Designing a Minibinder for a WYL Domain-Containing Protein

The target is a WYL domain-containing protein from Acidithiobacillus ferriphilus, and the sequence used here may represent just one of its domains.

Target sequence: RTNLRFAVQGSPITLRVQAKLQIAHLLEERPIGAHQAIEARGRTWVTFRADVEDSEALRWWILSFGTGLKVLGPADLVKSLRETTAAMAKYYARRARETQPNMPAPKADIS

The starting design is a minibinder of 81 residues, built from three helices.

Starting sequence: SNYEGLTAEELLLALLREAAKTPEGGQEFYYYLFKALAEQGKVKVSDEELRKKAKENYEFNKPFIESGIKDLEAEVAEENS

Computed backbone of the complex, before any changes:
Amino acid sequence: RTNLRFAVQGSPITLRVQAKLQIAHLLEERPIGAHQAIEARGRTWVTFRADVEDSEALRWWILSFGTGLKVLGPADLVKSLRETTAAMAKYYARRARETQPNMPAPKADIS
Amino acid sequence: SNYEGLTAEELLLALLREAAKTPEGGQEFYYYLFKALAEQGKVKVSDEELRKKAKENYEFNKPFIESGIKDLEAEVAEENS
């Protein structure tokens, strides 16, 4: 059902993530990718590294954990995920306008 | 909207706080997240499929939302200190 076939190809990267303990247990049983290793253990997080393909499927998988999985690197992947967050904020702002038409008399733009 | 000028982490925190207010808000969070990702990847996904995927992911992540907000609050506080 995860229909991400358009992004099956990807550049190899070394992914570094912090996972909450419950997620970390899942990742130990089903590794993220090749050469997975634990880099650090905190009280509430475990840091993993693994070799994966940088693909759209990877991004869907990462974001499906919400805040349970934080990407530490590579930097361009971190930036890409932040851009996705910014894009979703536009939908929230658009929804707010559609559901609150009585916001203070909007001269919203001076076209 | 009060979202302009925020860092990515501050923005995510604001959106998660809105999402945590109701189950509908939580599902909406994942809906917009996946919609943004699908559009950025130029994936054709029906709205019905996005909402189904959003509901499934909300149910999986529901136990972690509150702790996720707390963790993100700590990160934002450190960046601003």

The site is mostly helical. It combines nonpolar and aromatic target residues, including Ile23, Trp60, Leu63, Phe65, Met88, Tyr91 and Tyr92, with positively charged ones, including Lys20, Lys70, Arg82 and Arg95. All structures and binding outcomes described here are computed predictions, with no measurements behind them. Each variant is made from, and compared with, the best design so far, called the current lead.

(1) The A19P variant, modelled with the target, is seemingly a weaker binder. Ala19, in the binder's first helix, has no stable contact with the target, yet with proline there the complex cannot be modelled reliably. Proline lacks a backbone amide hydrogen and may disturb the helix that carries the interface residues Leu15 and Leu16.

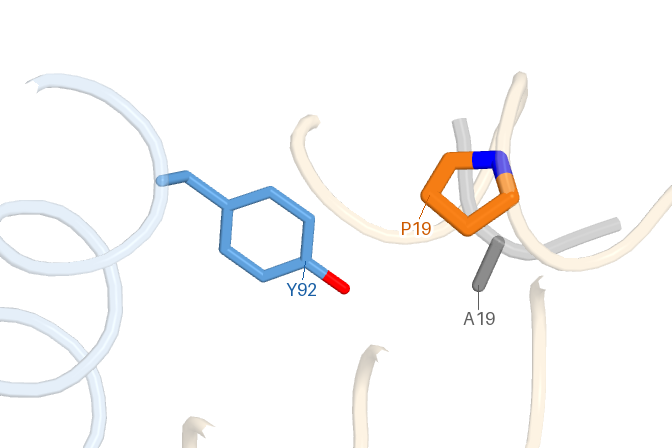
A19P overlaid on the earlier design's pose near target Tyr92, with the old side chain in gray, the new one in orange and the target in blue. In every panel, a dashed line is a polar contact in that particular model; some don't hold up in repeat predictions, and the text doesn't count them.

(2) According to the prediction, Y32K/E39M makes the binder worse at holding the target. In the second helix, Tyr32 lies against target Met88, Tyr91, Tyr92 and Arg95, while Glu39 hydrogen-bonds to Tyr91. The variant has no dependable binding geometry. Losing the ring, placing lysine near an arginine or removing the hydrogen bond could each contribute.

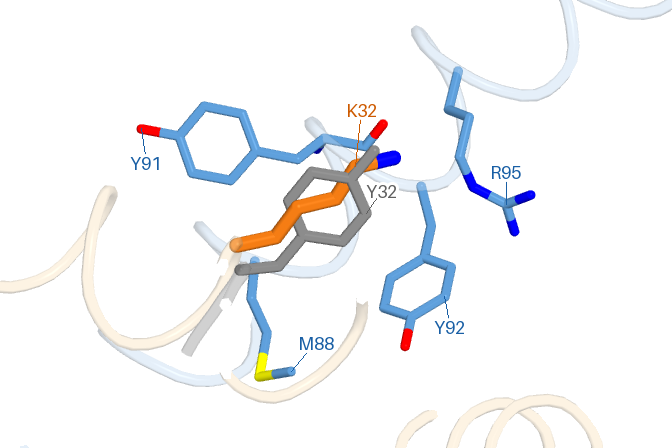
Y32K overlaid on the earlier design's pose, with target Met88, Tyr91, Tyr92 and Arg95.

(3) V43I is predicted to enhance affinity. Val43, in the loop after the second helix, makes no lasting contact, whereas isoleucine reaches target Glu56. Binder Leu50 also comes to rest against target Trp60. The extra carbon probably improves the fit at this edge of the site, and the variant becomes the current lead.

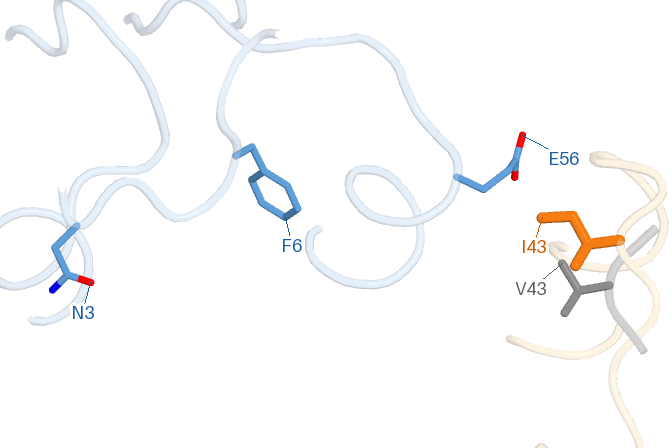
V43I with target Asn3, Phe6 and Glu56.

(4) In silico, K53F should lower affinity. Both lysine and phenylalanine at this third-helix position lie against target Trp60, so the ring finds no new partner. Meanwhile, binder Tyr32 loses Met88, Ile43 loses Glu56, and Gln40 loses its hydrogen bond to the Glu83 backbone. The rigid ring may shift how the binder sits.

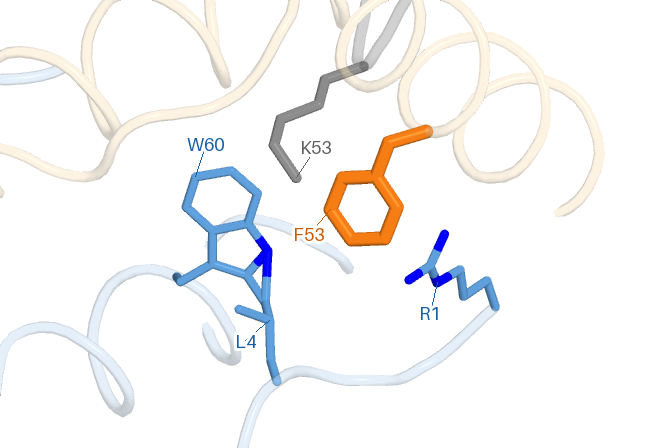
K53F with target Arg1, Leu4 and Trp60.

(5) Following I43R/E75Y, the binder is expected to bind more weakly. Arginine only grazes target Glu56 and Trp60, giving up the packing of Ile43 without forming a salt bridge, and binder Leu50 leaves Trp60. In the third helix, Tyr75 replaces a marginal contact with target Lys70 by a hydrogen bond to Arg82. The lost packing may outweigh that bond, although neither substitution is tested alone.

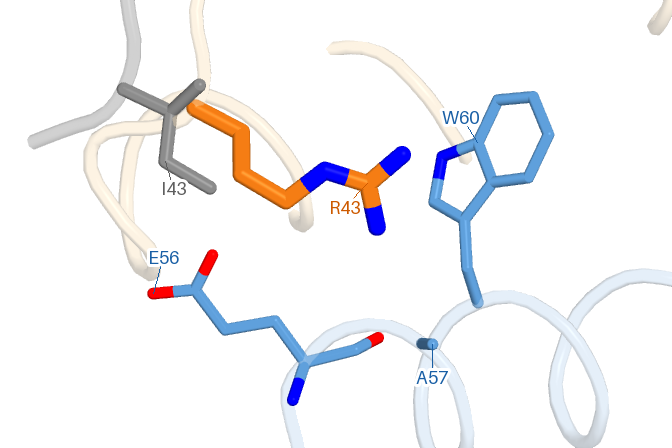
I43R with target Glu56, Ala57 and Trp60.

(6) The modelled Y3F variant appears to be a much weaker binder. Tyr3, in the binder's N-terminal loop, rests on target Tyr92, but with phenylalanine the binder's placement becomes uncertain. Only a hydroxyl group is removed, and the contacts do not explain so large an effect.

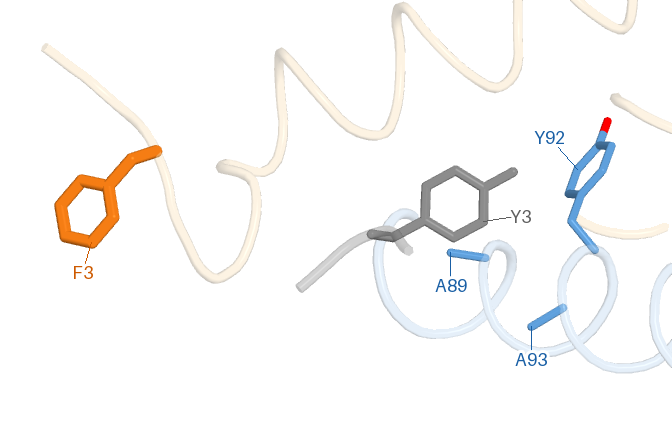
Y3F overlaid on the earlier design's pose, with target Ala89, Tyr92 and Ala93.

(7) The prediction for L33F/F64N is a far poorer hold on the target. Leu33, in the second helix, fits against target Leu63 and Met88, and Phe64, in the third, covers Gln22 and Ile23. No trustworthy complex emerges for the variant. Phenylalanine may crowd the first patch, while the small, polar asparagine may leave the second uncovered.

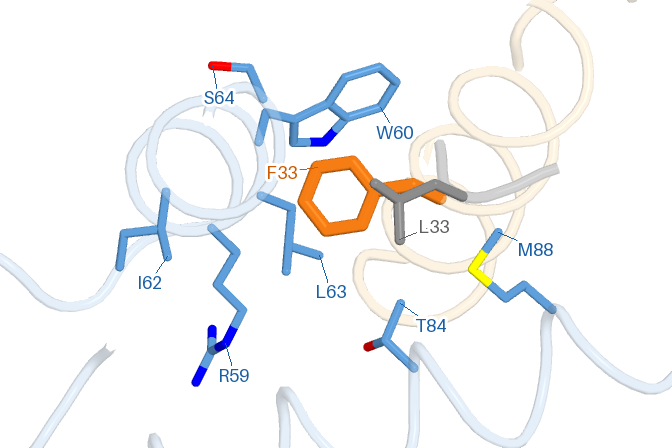
L33F overlaid on the earlier design's pose, with target residues including Trp60, Leu63 and Met88.

(8) L50T/F64L is predicted to reduce affinity sharply. It alters the third helix at both Leu50, which meets target Trp60, and Phe64, which meets Gln22 and Ile23. The resulting binding mode is too uncertain to interpret. Both replacements offer less nonpolar surface, and threonine also suits helices poorly, so either could be responsible.

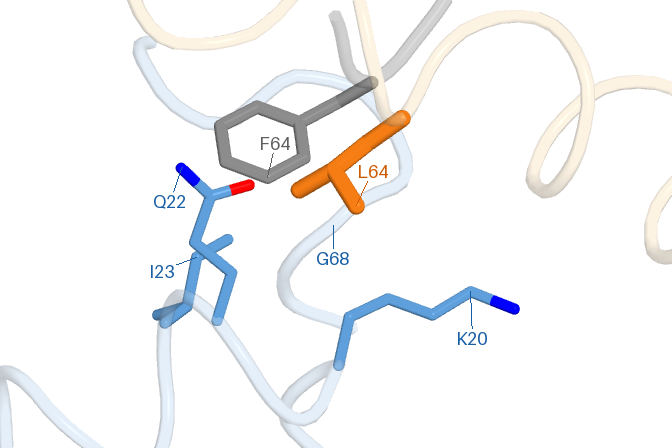
F64L with target Lys20, Gln22, Ile23 and Gly68.

(9) In silico, G25N should raise affinity. Gly25, early in the second helix, only brushes target Tyr92, and asparagine makes no persistent contact. Elsewhere, binder Glu39 gains a salt bridge to target Lys90, while Leu15 loses Ala89 and Ala36 loses Met88. Any benefit is probably indirect, perhaps a small adjustment of the helix. This variant becomes the current lead.

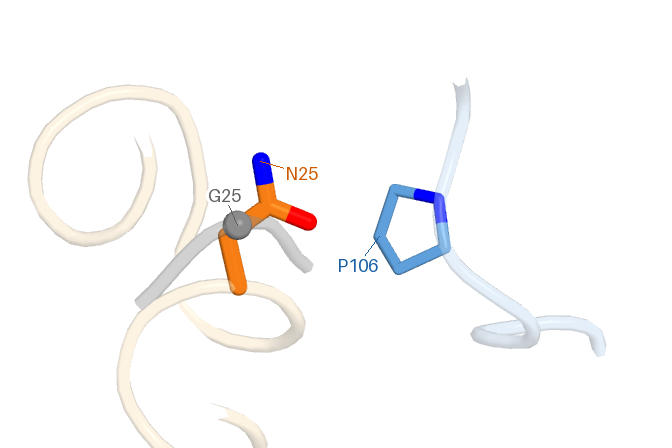
G25N with target Pro106.

(10) Following F64I, predicted binding is much weaker. Isoleucine keeps target Ile23 and touches Phe65, but no longer reaches Gln22. Farther away, binder Leu11 and Leu12 lose Ala86 and Thr85, and the Glu39 salt bridge to Lys90 breaks. This single substitution suggests that nonpolar character is not enough at position 64, and that the shape of phenylalanine helps seat the binder.

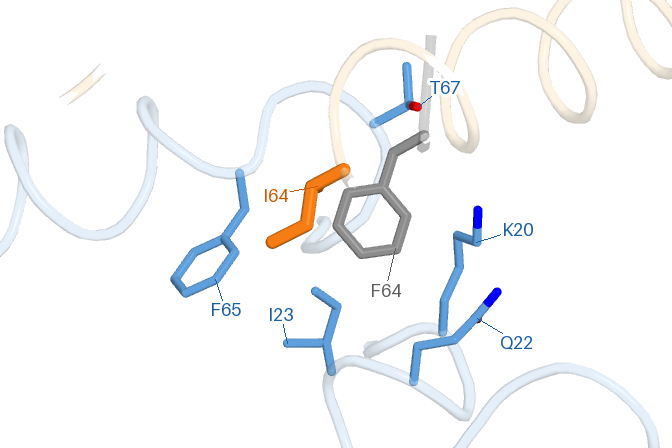
F64I with target Lys20, Gln22, Ile23, Phe65 and Thr67.

(11) Modelled in the complex, E18M/E24Q seems a far weaker binder. Glu18, in the first helix, forms a salt bridge with target Arg95, whereas methionine lies against Tyr92 and Pro106. Position 24, in the second helix, stays clear of the target with either residue. Binder Leu15 regains Ala89 and Tyr32 hydrogen-bonds to Arg95, but Tyr3 loses Tyr92 and Glu39 loses Lys90. The missing charge pairs are a plausible cause, though the paired substitutions prevent a firm assignment.

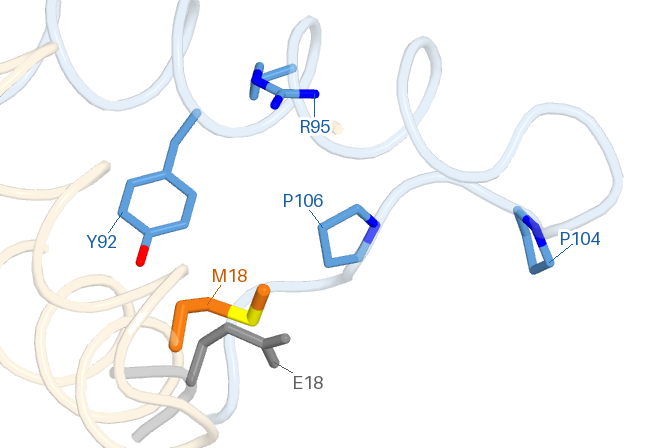
E18M with target Tyr92, Arg95, Pro104 and Pro106.

(12) According to the prediction, E39Y leaves the binder much worse at holding the target. Glu39 both pairs with target Lys90 and hydrogen-bonds to Tyr91, and tyrosine keeps neither interaction. Binder Glu18 also loses Arg95, Lys35 loses Tyr91, and Tyr3 moves from Tyr92 to Ala93. Renewed packing by Leu15 and Ala36 apparently cannot make up for the carboxylate.

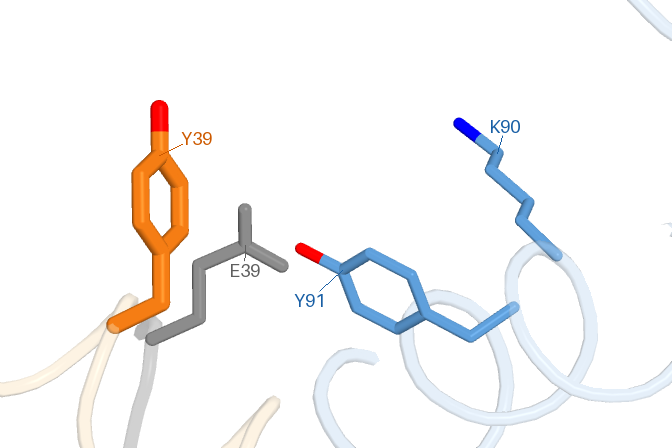
E39Y with target Lys90 and Tyr91.

(13) E18Y is computed to be strongly affinity-reducing. Tyrosine trades the salt bridge to target Arg95 for packing against Tyr92 and Met103. Binder Ala36 regains Met88, but Tyr3 loses Tyr92, Leu12 loses Thr85, and Glu39 loses Lys90. As with methionine, a larger uncharged residue at position 18 seems to displace Tyr3 while sacrificing a useful charge pair.

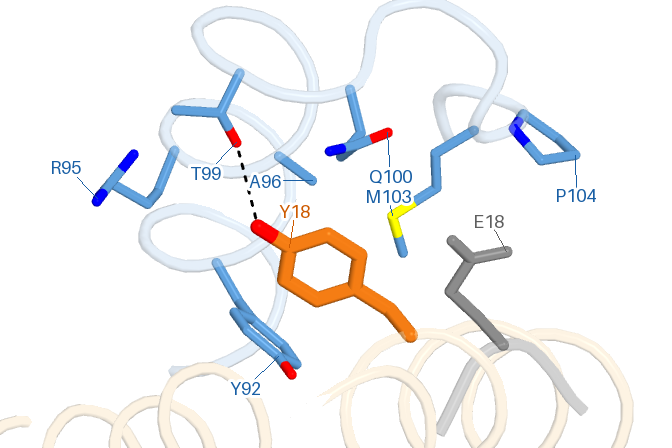
E18Y with target residues including Tyr92, Arg95 and Met103.

(14) In silico, L37P/F64W should lower affinity greatly. Leu37 sits against target Arg59, Trp60, Leu63 and Thr84, and Phe64 against Gln22 and Ile23. The variant cannot be placed on the target with any assurance. Proline probably distorts the second helix, so this result says little about tryptophan by itself.

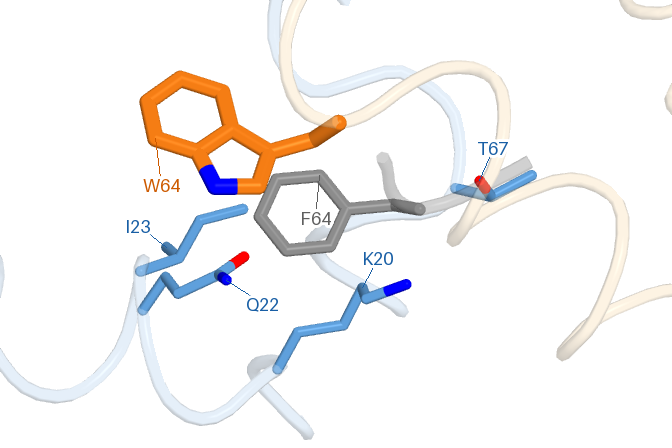
F64W with target Lys20, Gln22, Ile23 and Thr67.

(15) Following E24K/N57D, the binder is expected to bind much more strongly. In the third helix, aspartate keeps the packing of Asn57 against target Ser64 and adds a hydrogen bond, a role that suits a carboxylate. Binder Phe34 also gains target Leu63. Lys24, like Glu24, stays off the target, but could influence the binder's own stability. The contributions cannot be separated, and both substitutions pass into the current lead.

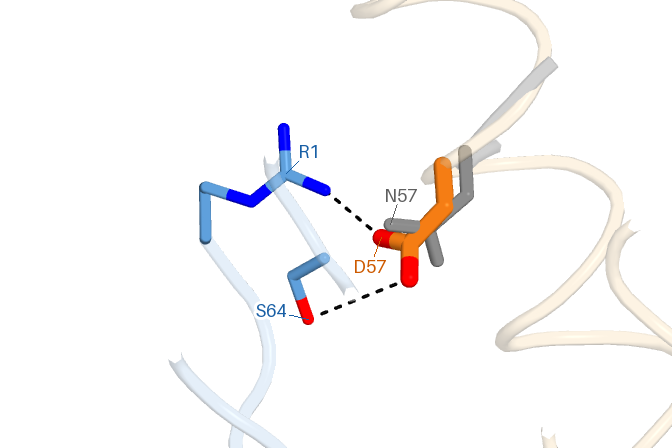
N57D with target Arg1 and Ser64.

(16) The modelled E4I/Y30W variant is seemingly little different as a binder. Position 4, in the N-terminal loop, remains out of contact. In the second helix, tryptophan lies against target Gly66 as Tyr30 does, and adds a hydrogen bond to the Leu63 backbone. Binder Tyr32 and Ala36 regain Met88 and Leu12 shifts from Thr85 to Thr67, while Phe64 loses its backbone hydrogen bond to Thr67. Gains and losses may cancel, and the current lead is retained.

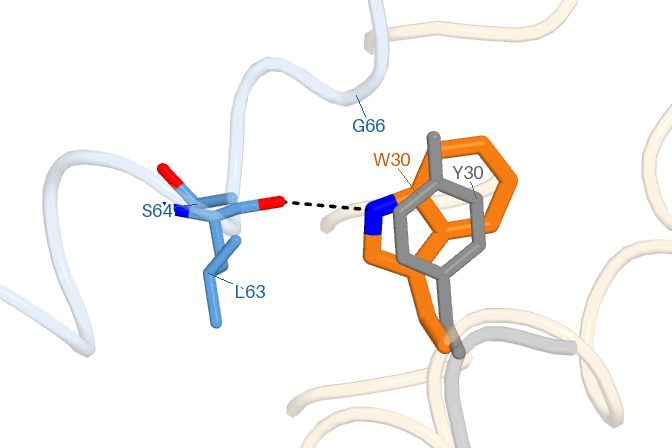
Y30W with target Leu63, Ser64 and Gly66.

The best design overall is variant 15, which carries E24K/G25N/V43I/N57D. Its interface is modelled with confidence, and it is predicted to bind far better than the starting design.

Final sequence: SNYEGLTAEELLLALLREAAKTPKNGQEFYYYLFKALAEQGKIKVSDEELRKKAKEDYEFNKPFIESGIKDLEAEVAEENS

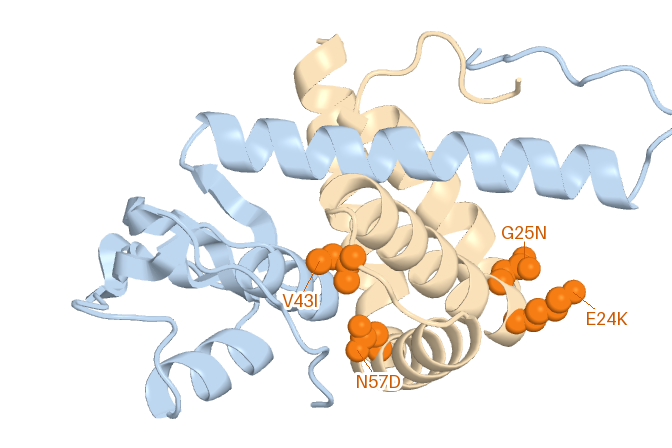
The final complex, with the target in pale blue, the binder in pale orange and the side chains that differ from the start as orange spheres.

For this target, the predictions favor a closely fitted nonpolar center. Binder Leu15, Phe29, Leu33, Phe34, Leu37 and Leu50 cover target Trp60, Leu63 and Met88, while Tyr3 and Tyr32 meet Tyr92. Phe60 and Phe64 occupy the patch around target Gln22, Ile23 and Phe65. Many of these roles rest on modelled contacts alone, but single substitutions support tyrosine at binder position 3, isoleucine at 43, flexible lysine at 53 and phenylalanine at 64.

Around this center, the predictions favor acidic side chains facing the target's positive charges, especially Glu18 opposite Arg95 and Glu39 opposite Lys90. Binder Glu9, Glu28, Asp71 and Glu75 follow the same pattern. Asn25 is also preferred, as is Asp57 at target Ser64 in combination with Lys24. The predictions argue against proline within the helices, against trading salt bridges for bulky uncharged side chains, and against assuming that a similar residue will fit equally well.